Researcher: A tyrosine stands out on a helix of this target, a glutaredoxin from Chloroflexota, beside a sheet bearing several isoleucines. The binder is a nanobody, numbered sequentially along its chain.

The target sequence is MNARKQRIGAEEAWQMLSQAKEVYVVNGRKIQHWQPDETNKEAILAKAIGRSGNLRAPTIKIGDSYIVGFNEALYEEMM

The starting nanobody is QVQLVESGGGLVQPGGSLRLSCAASRSILGVAFVGWYRQAPGKERESVASHLIGVSPTYADSVKGRFTISRDNAKNTVYLQMNSLKPEDTAVYYCTTLDFAYREESWGQGTQVTVSS

Co-folded model of the target and the binder:
Amino acid sequence: MNARKQRIGAEEAWQMLSQAKEVYVVNGRKIQHWQPDETNKEAILAKAIGRSGNLRAPTIKIGDSYIVGFNEALYEEMM
Amino acid sequence: QVQLVESGGGLVQPGGSLRLSCAASRSILGVAFVGWYRQAPGKERESVASHLIGVSPTYADSVKGRFTISRDNAKNTVYLQMNSLKPEDTAVYYCTTLDFAYREESWGQGTQVTVSS
Repeated sequence: MNARKQRIGAEEAWQMLSQAKEVYVVNGRKIQHWQPDETNKEAILAKAIGRSGNLRAPTIKIGDSYIVGFNEALYEEMM
Repeated sequence: QVQLVESGGGLVQPGGSLRLSCAASRSILGVAFVGWYRQAPGKERESVASHLIGVSPTYADSVKGRFTISRDNAKNTVYLQMNSLKPEDTAVYYCTTLDFAYREESWGQGTQVTVSS
């Protein structure tokens, strides 16, 4: 799913992300992750929502996890 | 589509160890996420261990300190080292990978682990 094509706002993003057991959010070279719940909702959204107010792209679901903002260049640099 | 084949399961006594392998049909250098899941009879599938490149591995609370996920890119293989096994660890274990370039999730057919005295 490409979040930029769908323009997913913070409320809808939370409905999506809160269903996962793990949420990973990439910011620059740093990756944070959480088991989403109401205590960390604001922390997750602060990192997962971009300057447009929408869920950052790409957002990838695998198994029980969401990965927000991961890019191939970061992966190649870490290899 | 990547083919994944799990192996290394079997019957083991409580307190024993097993090393599960998940062999991929092609290079896993483009694989950003690897994971192990398990499903016991009559239960829902649950995450056991996962690793997103650039992040420390994550483990279910029930296996922390006992299980270790790893990978060997040269051998195109993902591993799960399982120590201090308990009867509660009895399940079919599945590996999964996400190839970032293809955004393609792959799952193996599973390997049975039985922990019984």

How do they meet?

Modeller: Every structure and binding outcome here comes from computation, not measurement. That tyrosine, the target's Y75, hydrogen-bonds to the backbone of the binder's CDR1. CDR2 covers the target's Y24, I31, I67 and F70, and CDR3 lies over its I60 and I62. Edited residues are always the binder's, and their contact partners the target's.

Researcher: Does the mutant with L52->R and A101->E outperform the starting design?

Modeller: No, it is predicted to underperform. L52 in CDR2 nestles among the target's Y24, I31, I67 and F70, while A101 in CDR3 has no lasting partner. The mutant has no reliable placement. A charge in that greasy patch is a plausible cause, though the edits aren't tested separately.

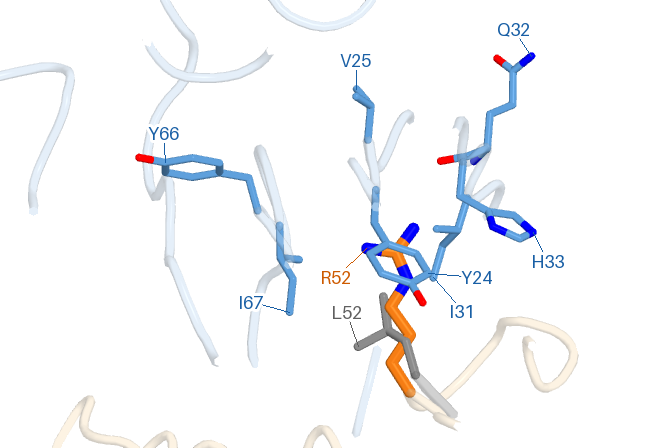
L52->R overlaid on the earlier pose, with the old side chain gray, the new one orange and target residues including Y24, I31 and I67 blue. These views use one predicted model apiece and draw its polar contacts as dashes; the text counts only contacts that most of the models share.

Researcher: Would L52->I with R103->G make a stronger or weaker binder?

Modeller: Weaker, by prediction, and its position on the target is uncertain. Isoleucine is as oily as leucine but branches nearer the backbone, so the patch may care about shape. Alternatively, replacing R103, which only grazes the target's P58, with glycine may loosen CDR3.

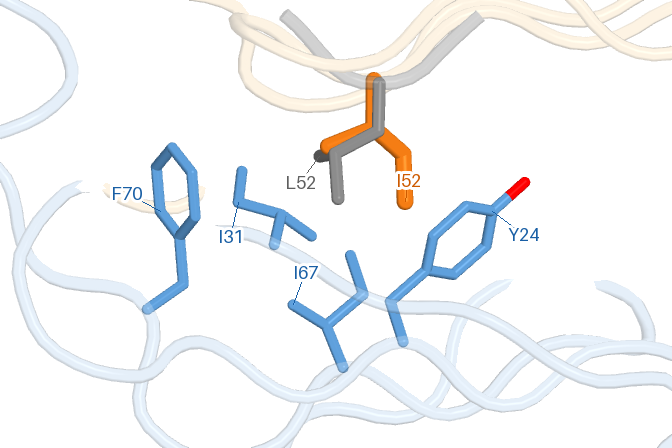
L52->I overlaid on the earlier pose, with target Y24, I31, I67 and F70.

Researcher: Is G54->V with E105->L a gain in affinity?

Modeller: No, predicted affinity falls, with no dependable pose. G54 in CDR2 brushes the target's I31 and M78, where valine might crowd the loop. E105 in CDR3 rests on I62 and hydrogen-bonds to the backbone of G63, a bond that leucine's side chain cannot make.

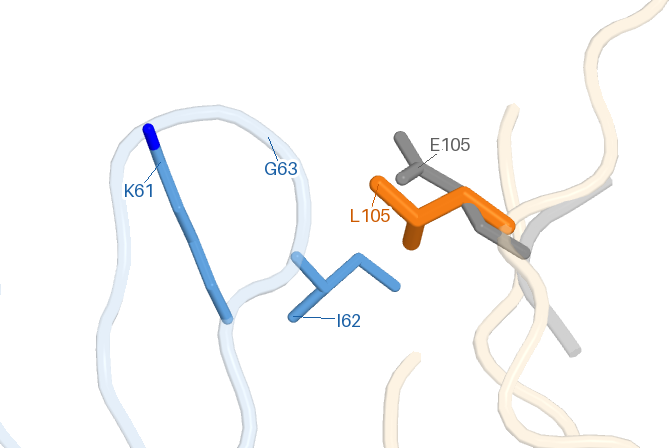
E105->L overlaid on the earlier pose, with target K61, I62 and G63.

Researcher: After I28->F and V31->E, does binding go down?

Modeller: No, it is expected to stay level. Both CDR1 residues start out skimming the target's Y75. F28 finds no steady partner, while E31 bonds to Y75 through its backbone, which needs no particular side chain. The binder's F100 also slips off I60. The start remains the best design so far.

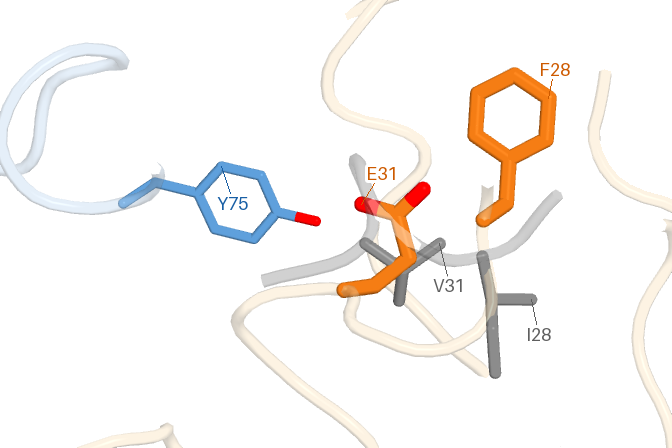
V31->E and I28->F, with target Y75.

Researcher: Should I worry that F33->L, F100->H and R103->I together might wreck binding?

Modeller: Yes, binding is predicted to worsen, and the new contacts are unclear. F33 in CDR1 lies against the target's Y24 and I62, and F100 in CDR3 against I60, F70, N71 and E72. Shrinking one and making the other polar could weaken that packing, but neither can be separated from the edit at the peripheral R103.

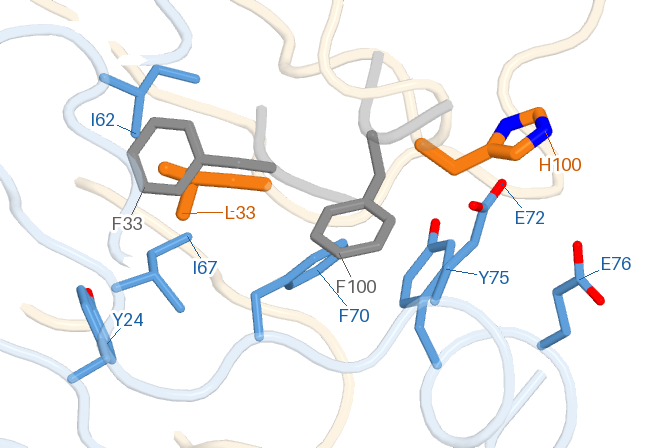
F100->H and F33->L, with target residues including Y24, I62, F70 and E72.

Researcher: Would T97->S with R103->L help or hurt?

Modeller: Neither, in the model. S97 makes only glancing contact with the target's I62, as threonine does. L103 reaches I60 and F70, well beyond arginine's brush with P58, but the binder's F100 loses I60. One hydrophobic contact may simply replace another.

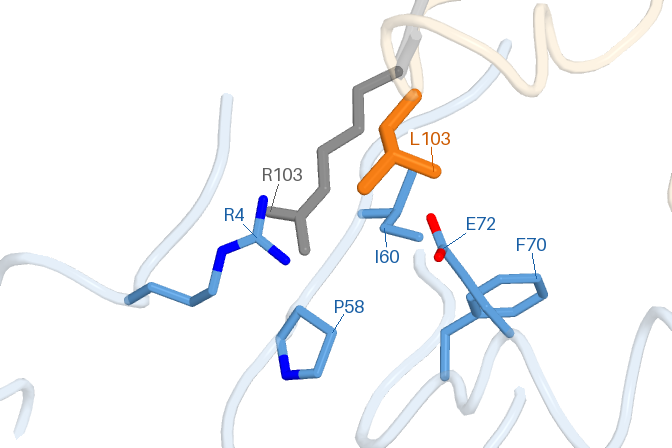
R103->L, with target residues including P58, I60 and F70.

Researcher: Does the mutant with V31->G and I53->M outperform the best design so far?

Modeller: No, predicted performance is on par. G31 gives up a faint touch on the target's Y75. I53 in CDR2 covers F70, Y75, M78 and M79; methionine keeps Y75 and M78 and adds a backbone hydrogen bond to Y75. The binder's R103 gains a salt bridge with E72 while its F100 leaves I60, so gains and losses may cancel.

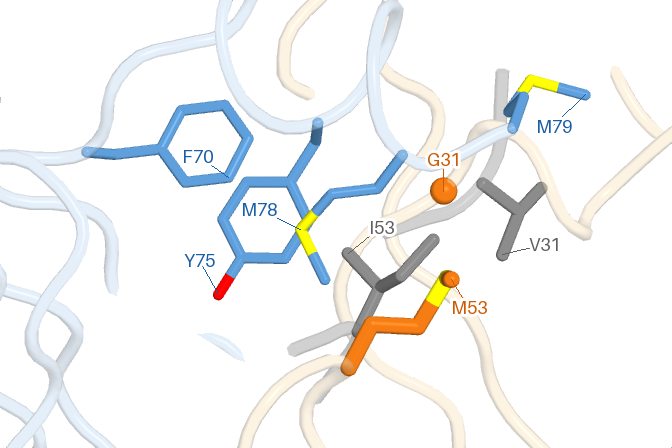
I53->M and V31->G, with target F70, Y75, M78 and M79.

Researcher: Would you call F100->L with R103->I stronger or weaker?

Modeller: Stronger, as computed, and both edits are carried forward in the best design so far. L100 keeps the target's F70 and trades I60, N71 and E72 for Y75. I103 lightly touches N2 and I60 instead of P58. Leucine may fit between the two aromatic rings better than phenylalanine, though the credit belongs to the pair.

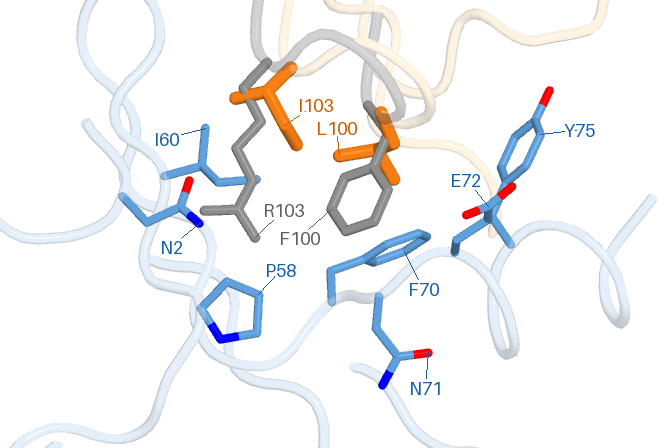
F100->L and R103->I, with target residues including N2, I60, F70 and Y75.

Researcher: Does L52->Q with T58->S raise affinity?

Modeller: No, predicted affinity drops sharply, and no trustworthy pose emerges. Glutamine would put a polar amide where leucine meets the target's Y24, I31, I67 and F70. Serine also removes a methyl from T58 in CDR2, which leans on E22. Still, L52 is the likelier culprit, since the other mutants replacing it also fare worse.

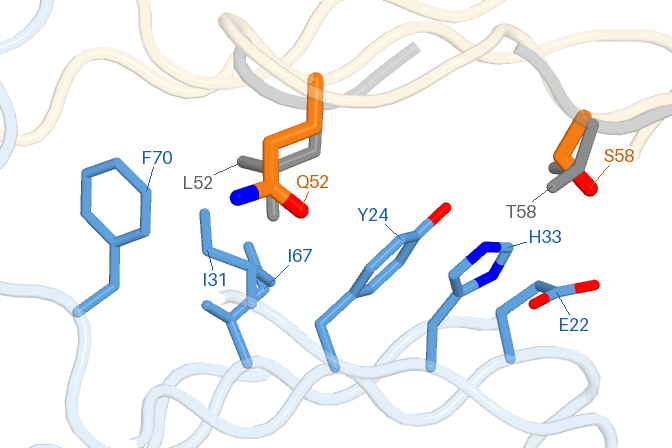
L52->Q and T58->S overlaid on the earlier pose, with target residues including E22, Y24, I31 and F70.

Researcher: Does binding go down after L29->R, I53->V and S56->P?

Modeller: No, modelled binding holds level, so these edits aren't kept. L29's backbone bond to the target's Y75 gives way to R29 grazing M78. Position 53 shifts from Y75 and M79 to M78, and position 56 has no stable partner either way. The contacts don't explain why those losses cost so little.

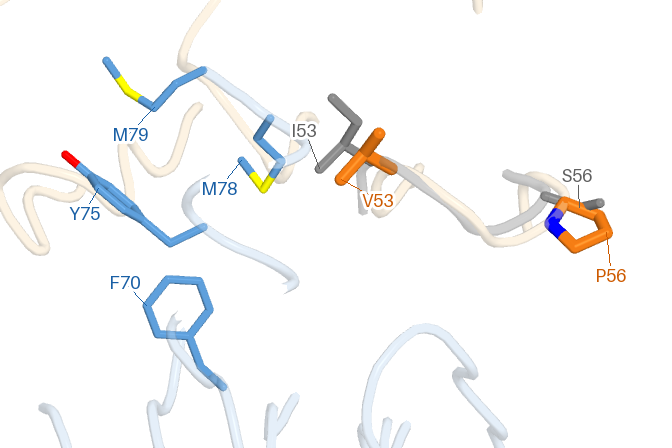
I53->V and S56->P, with target F70, Y75, M78 and M79.

Researcher: Is there reason to fear for binding with F33->L and L100->F?

Modeller: Yes, it is expected to suffer, and the mutant's placement is doubtful. F33 now rests on the target's I62 and S65, and leucine may not cover that surface. Position 100, against F70 and Y75, reverts to its original ring. Both mutants containing F33->L do worse, but both also alter position 100.

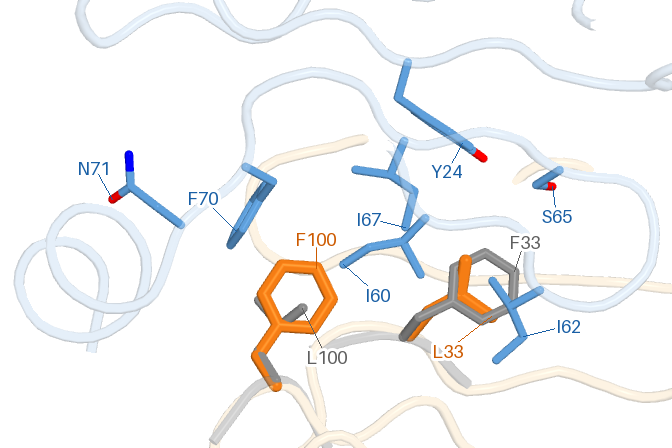
L100->F and F33->L overlaid on the earlier pose, with target residues including I62, S65 and F70.

Researcher: Do F33->Y and V55->G help or hurt the interaction?

Modeller: They are predicted to hurt, leaving no convincing pose. Tyrosine adds a hydroxyl to the ring lying by the target's I62 and S65. Glycine removes the CDR2 side chain that sits on Y24, I31 and H33. An awkwardly buried hydroxyl or an emptied hollow could each explain it.

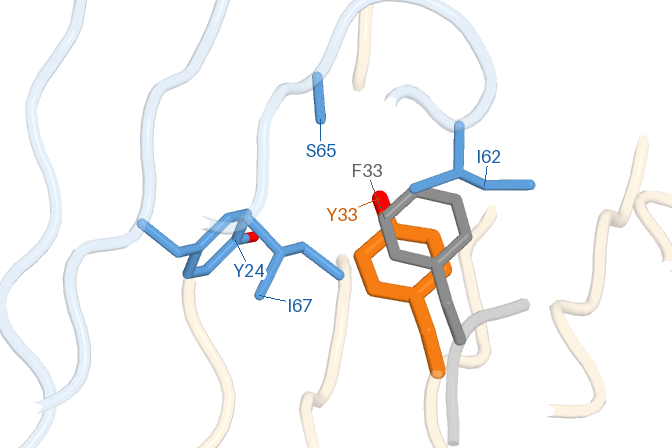
F33->Y, with target Y24, I62, S65 and I67.

Researcher: Does I53->F with T58->M beat the best design so far?

Modeller: No, the prediction puts them level. F53 moves from the target's Y75 and M79 to L74, E77 and M78. M58 keeps E22 and extends to H33, and the binder's A32 picks up F70. Position 53 seems to have room for different nonpolar shapes along this helix.

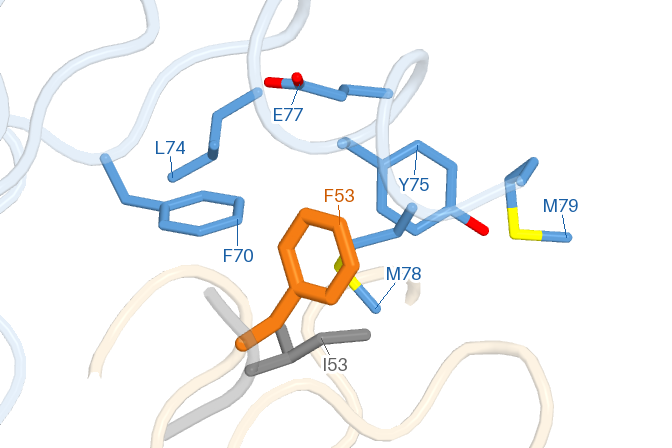
I53->F, with target residues including L74, Y75, E77 and M78.

Researcher: With V55->I and L98->F, is the binder stronger or weaker?

Modeller: Much weaker, by prediction, with no settled pose. V55 fits against the target's Y24, I31 and H33, and L98 in CDR3 against I60 and I62. Both edits stay hydrophobic but add bulk, suggesting that at least one spot is already full.

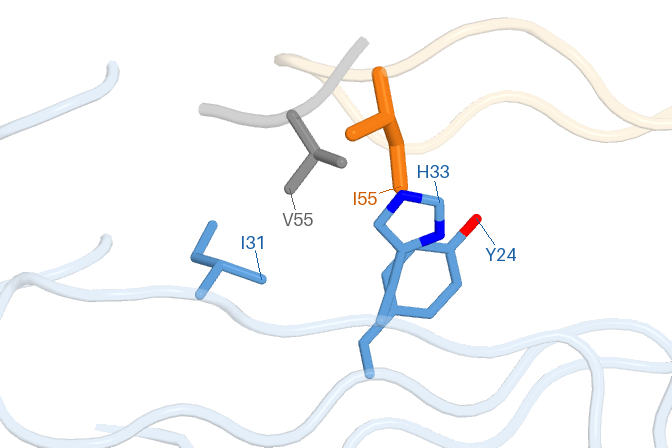
V55->I, with target Y24, I31 and H33.

Researcher: Do L98->F and L100->I improve affinity?

Modeller: No, computed affinity declines, and the new contacts can't be trusted. A ring again replaces leucine over the target's I60 and I62, strengthening the suspicion of crowding. Isoleucine's early branch might also suit F70 and Y75 less well than leucine does.

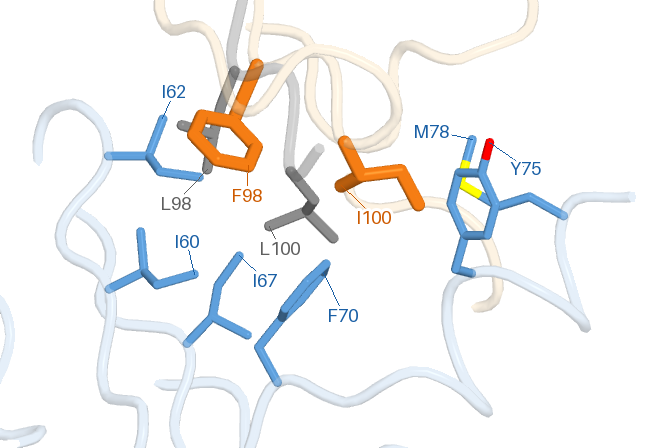
L100->I and L98->F, with target residues including I60, I62, F70 and Y75.

Researcher: Does binding fall after G30->M and L100->M?

Modeller: No, it is predicted to rise, and this mutant becomes the best design so far. G30 in CDR1 hardly reaches the target's Y75, whereas M30 lies against both E72 and Y75. M100 keeps F70 and Y75 and adds N71 and E72, while the binder's A32 gains F70. Two flexible nonpolar chains plausibly enclose the tyrosine more fully, though their separate shares are unknown.

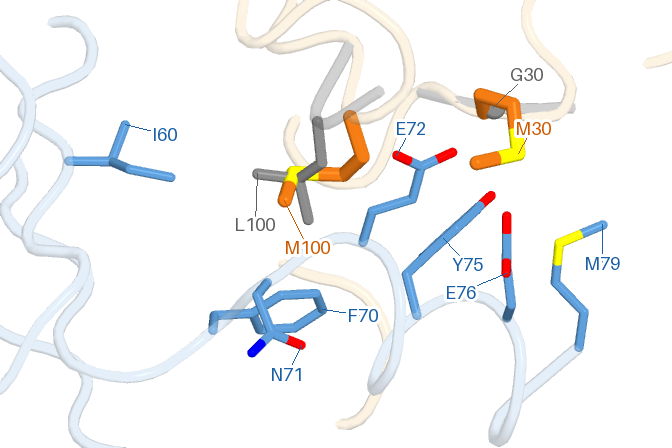
L100->M and G30->M, with target residues including F70, N71, E72 and Y75.

Researcher: Should I worry about binding with L29->R, I53->V and T58->K?

Modeller: No, they are expected to enhance it, and they are kept. R29 preserves the backbone bond to the target's Y75, and the binder's V31 gains one. V53 holds Y75 but lets go of F70, and the binder's F33 loses Y24. K58 spans E22 and H33, where threonine meets only E22. Its positive charge may suit that glutamate, though no salt bridge appears. The first two edits gave no gain earlier, but with a different third edit and background, so lysine's role isn't isolated.

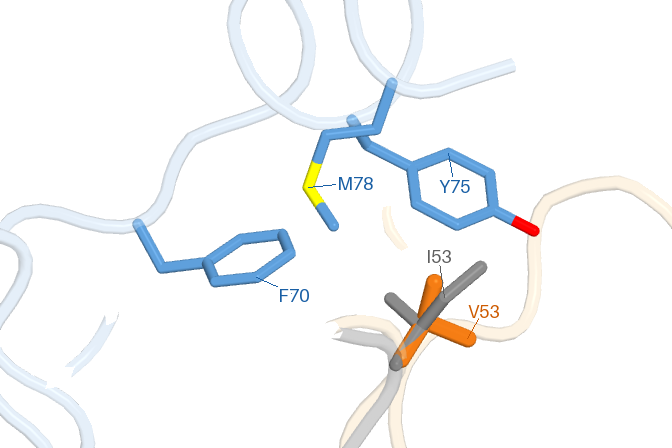
I53->V, with target F70, Y75 and M78.

Researcher: Which design is best overall?

Modeller: That last mutant, predicted to bind far better than the start, with moderate confidence in its interface. It carries L29->R, G30->M, I53->V, T58->K, F100->M and R103->I.

Its sequence is QVQLVESGGGLVQPGGSLRLSCAASRSIRMVAFVGWYRQAPGKERESVASHLVGVSPKYADSVKGRFTISRDNAKNTVYLQMNSLKPEDTAVYYCTTLDMAYIEESWGQGTQVTVSS

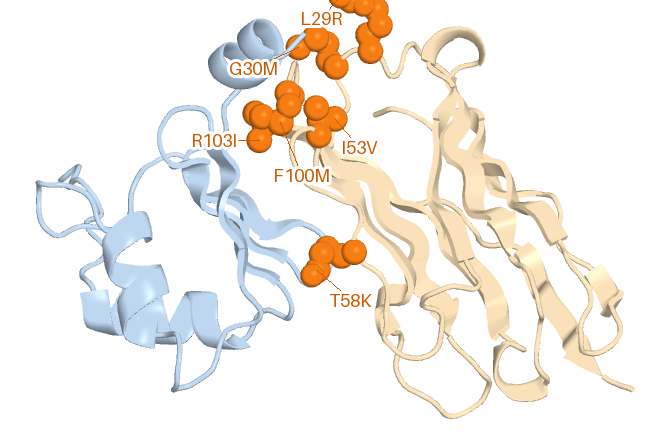
The whole final complex, with the target pale blue, the binder pale orange and side chains that differ from the start as orange spheres.

Researcher: What does this target want from a binder?

Modeller: The predictions favor surrounding the target's Y75, with backbone hydrogen bonds from CDR1 and flexible nonpolar side chains, here methionines, at binder positions 30 and 100. Over the target's sheet, they favor closely fitted hydrophobic residues: the binder's F33, L52, V55 and L98. The binder's Y37 and E105 supply hydrogen bonds to the target's backbone at D64 and G63. Binder positions 31, 53 and 103 look more tolerant, and lysine suits 58, beside the target's E22.

Since every edit comes in company, the cautions are inferences. The predictions argue against polar or charged side chains at binder position 52, extra bulk at 98, and replacing F33 or V55. On that sheet, even one oily residue may be a poor substitute for another.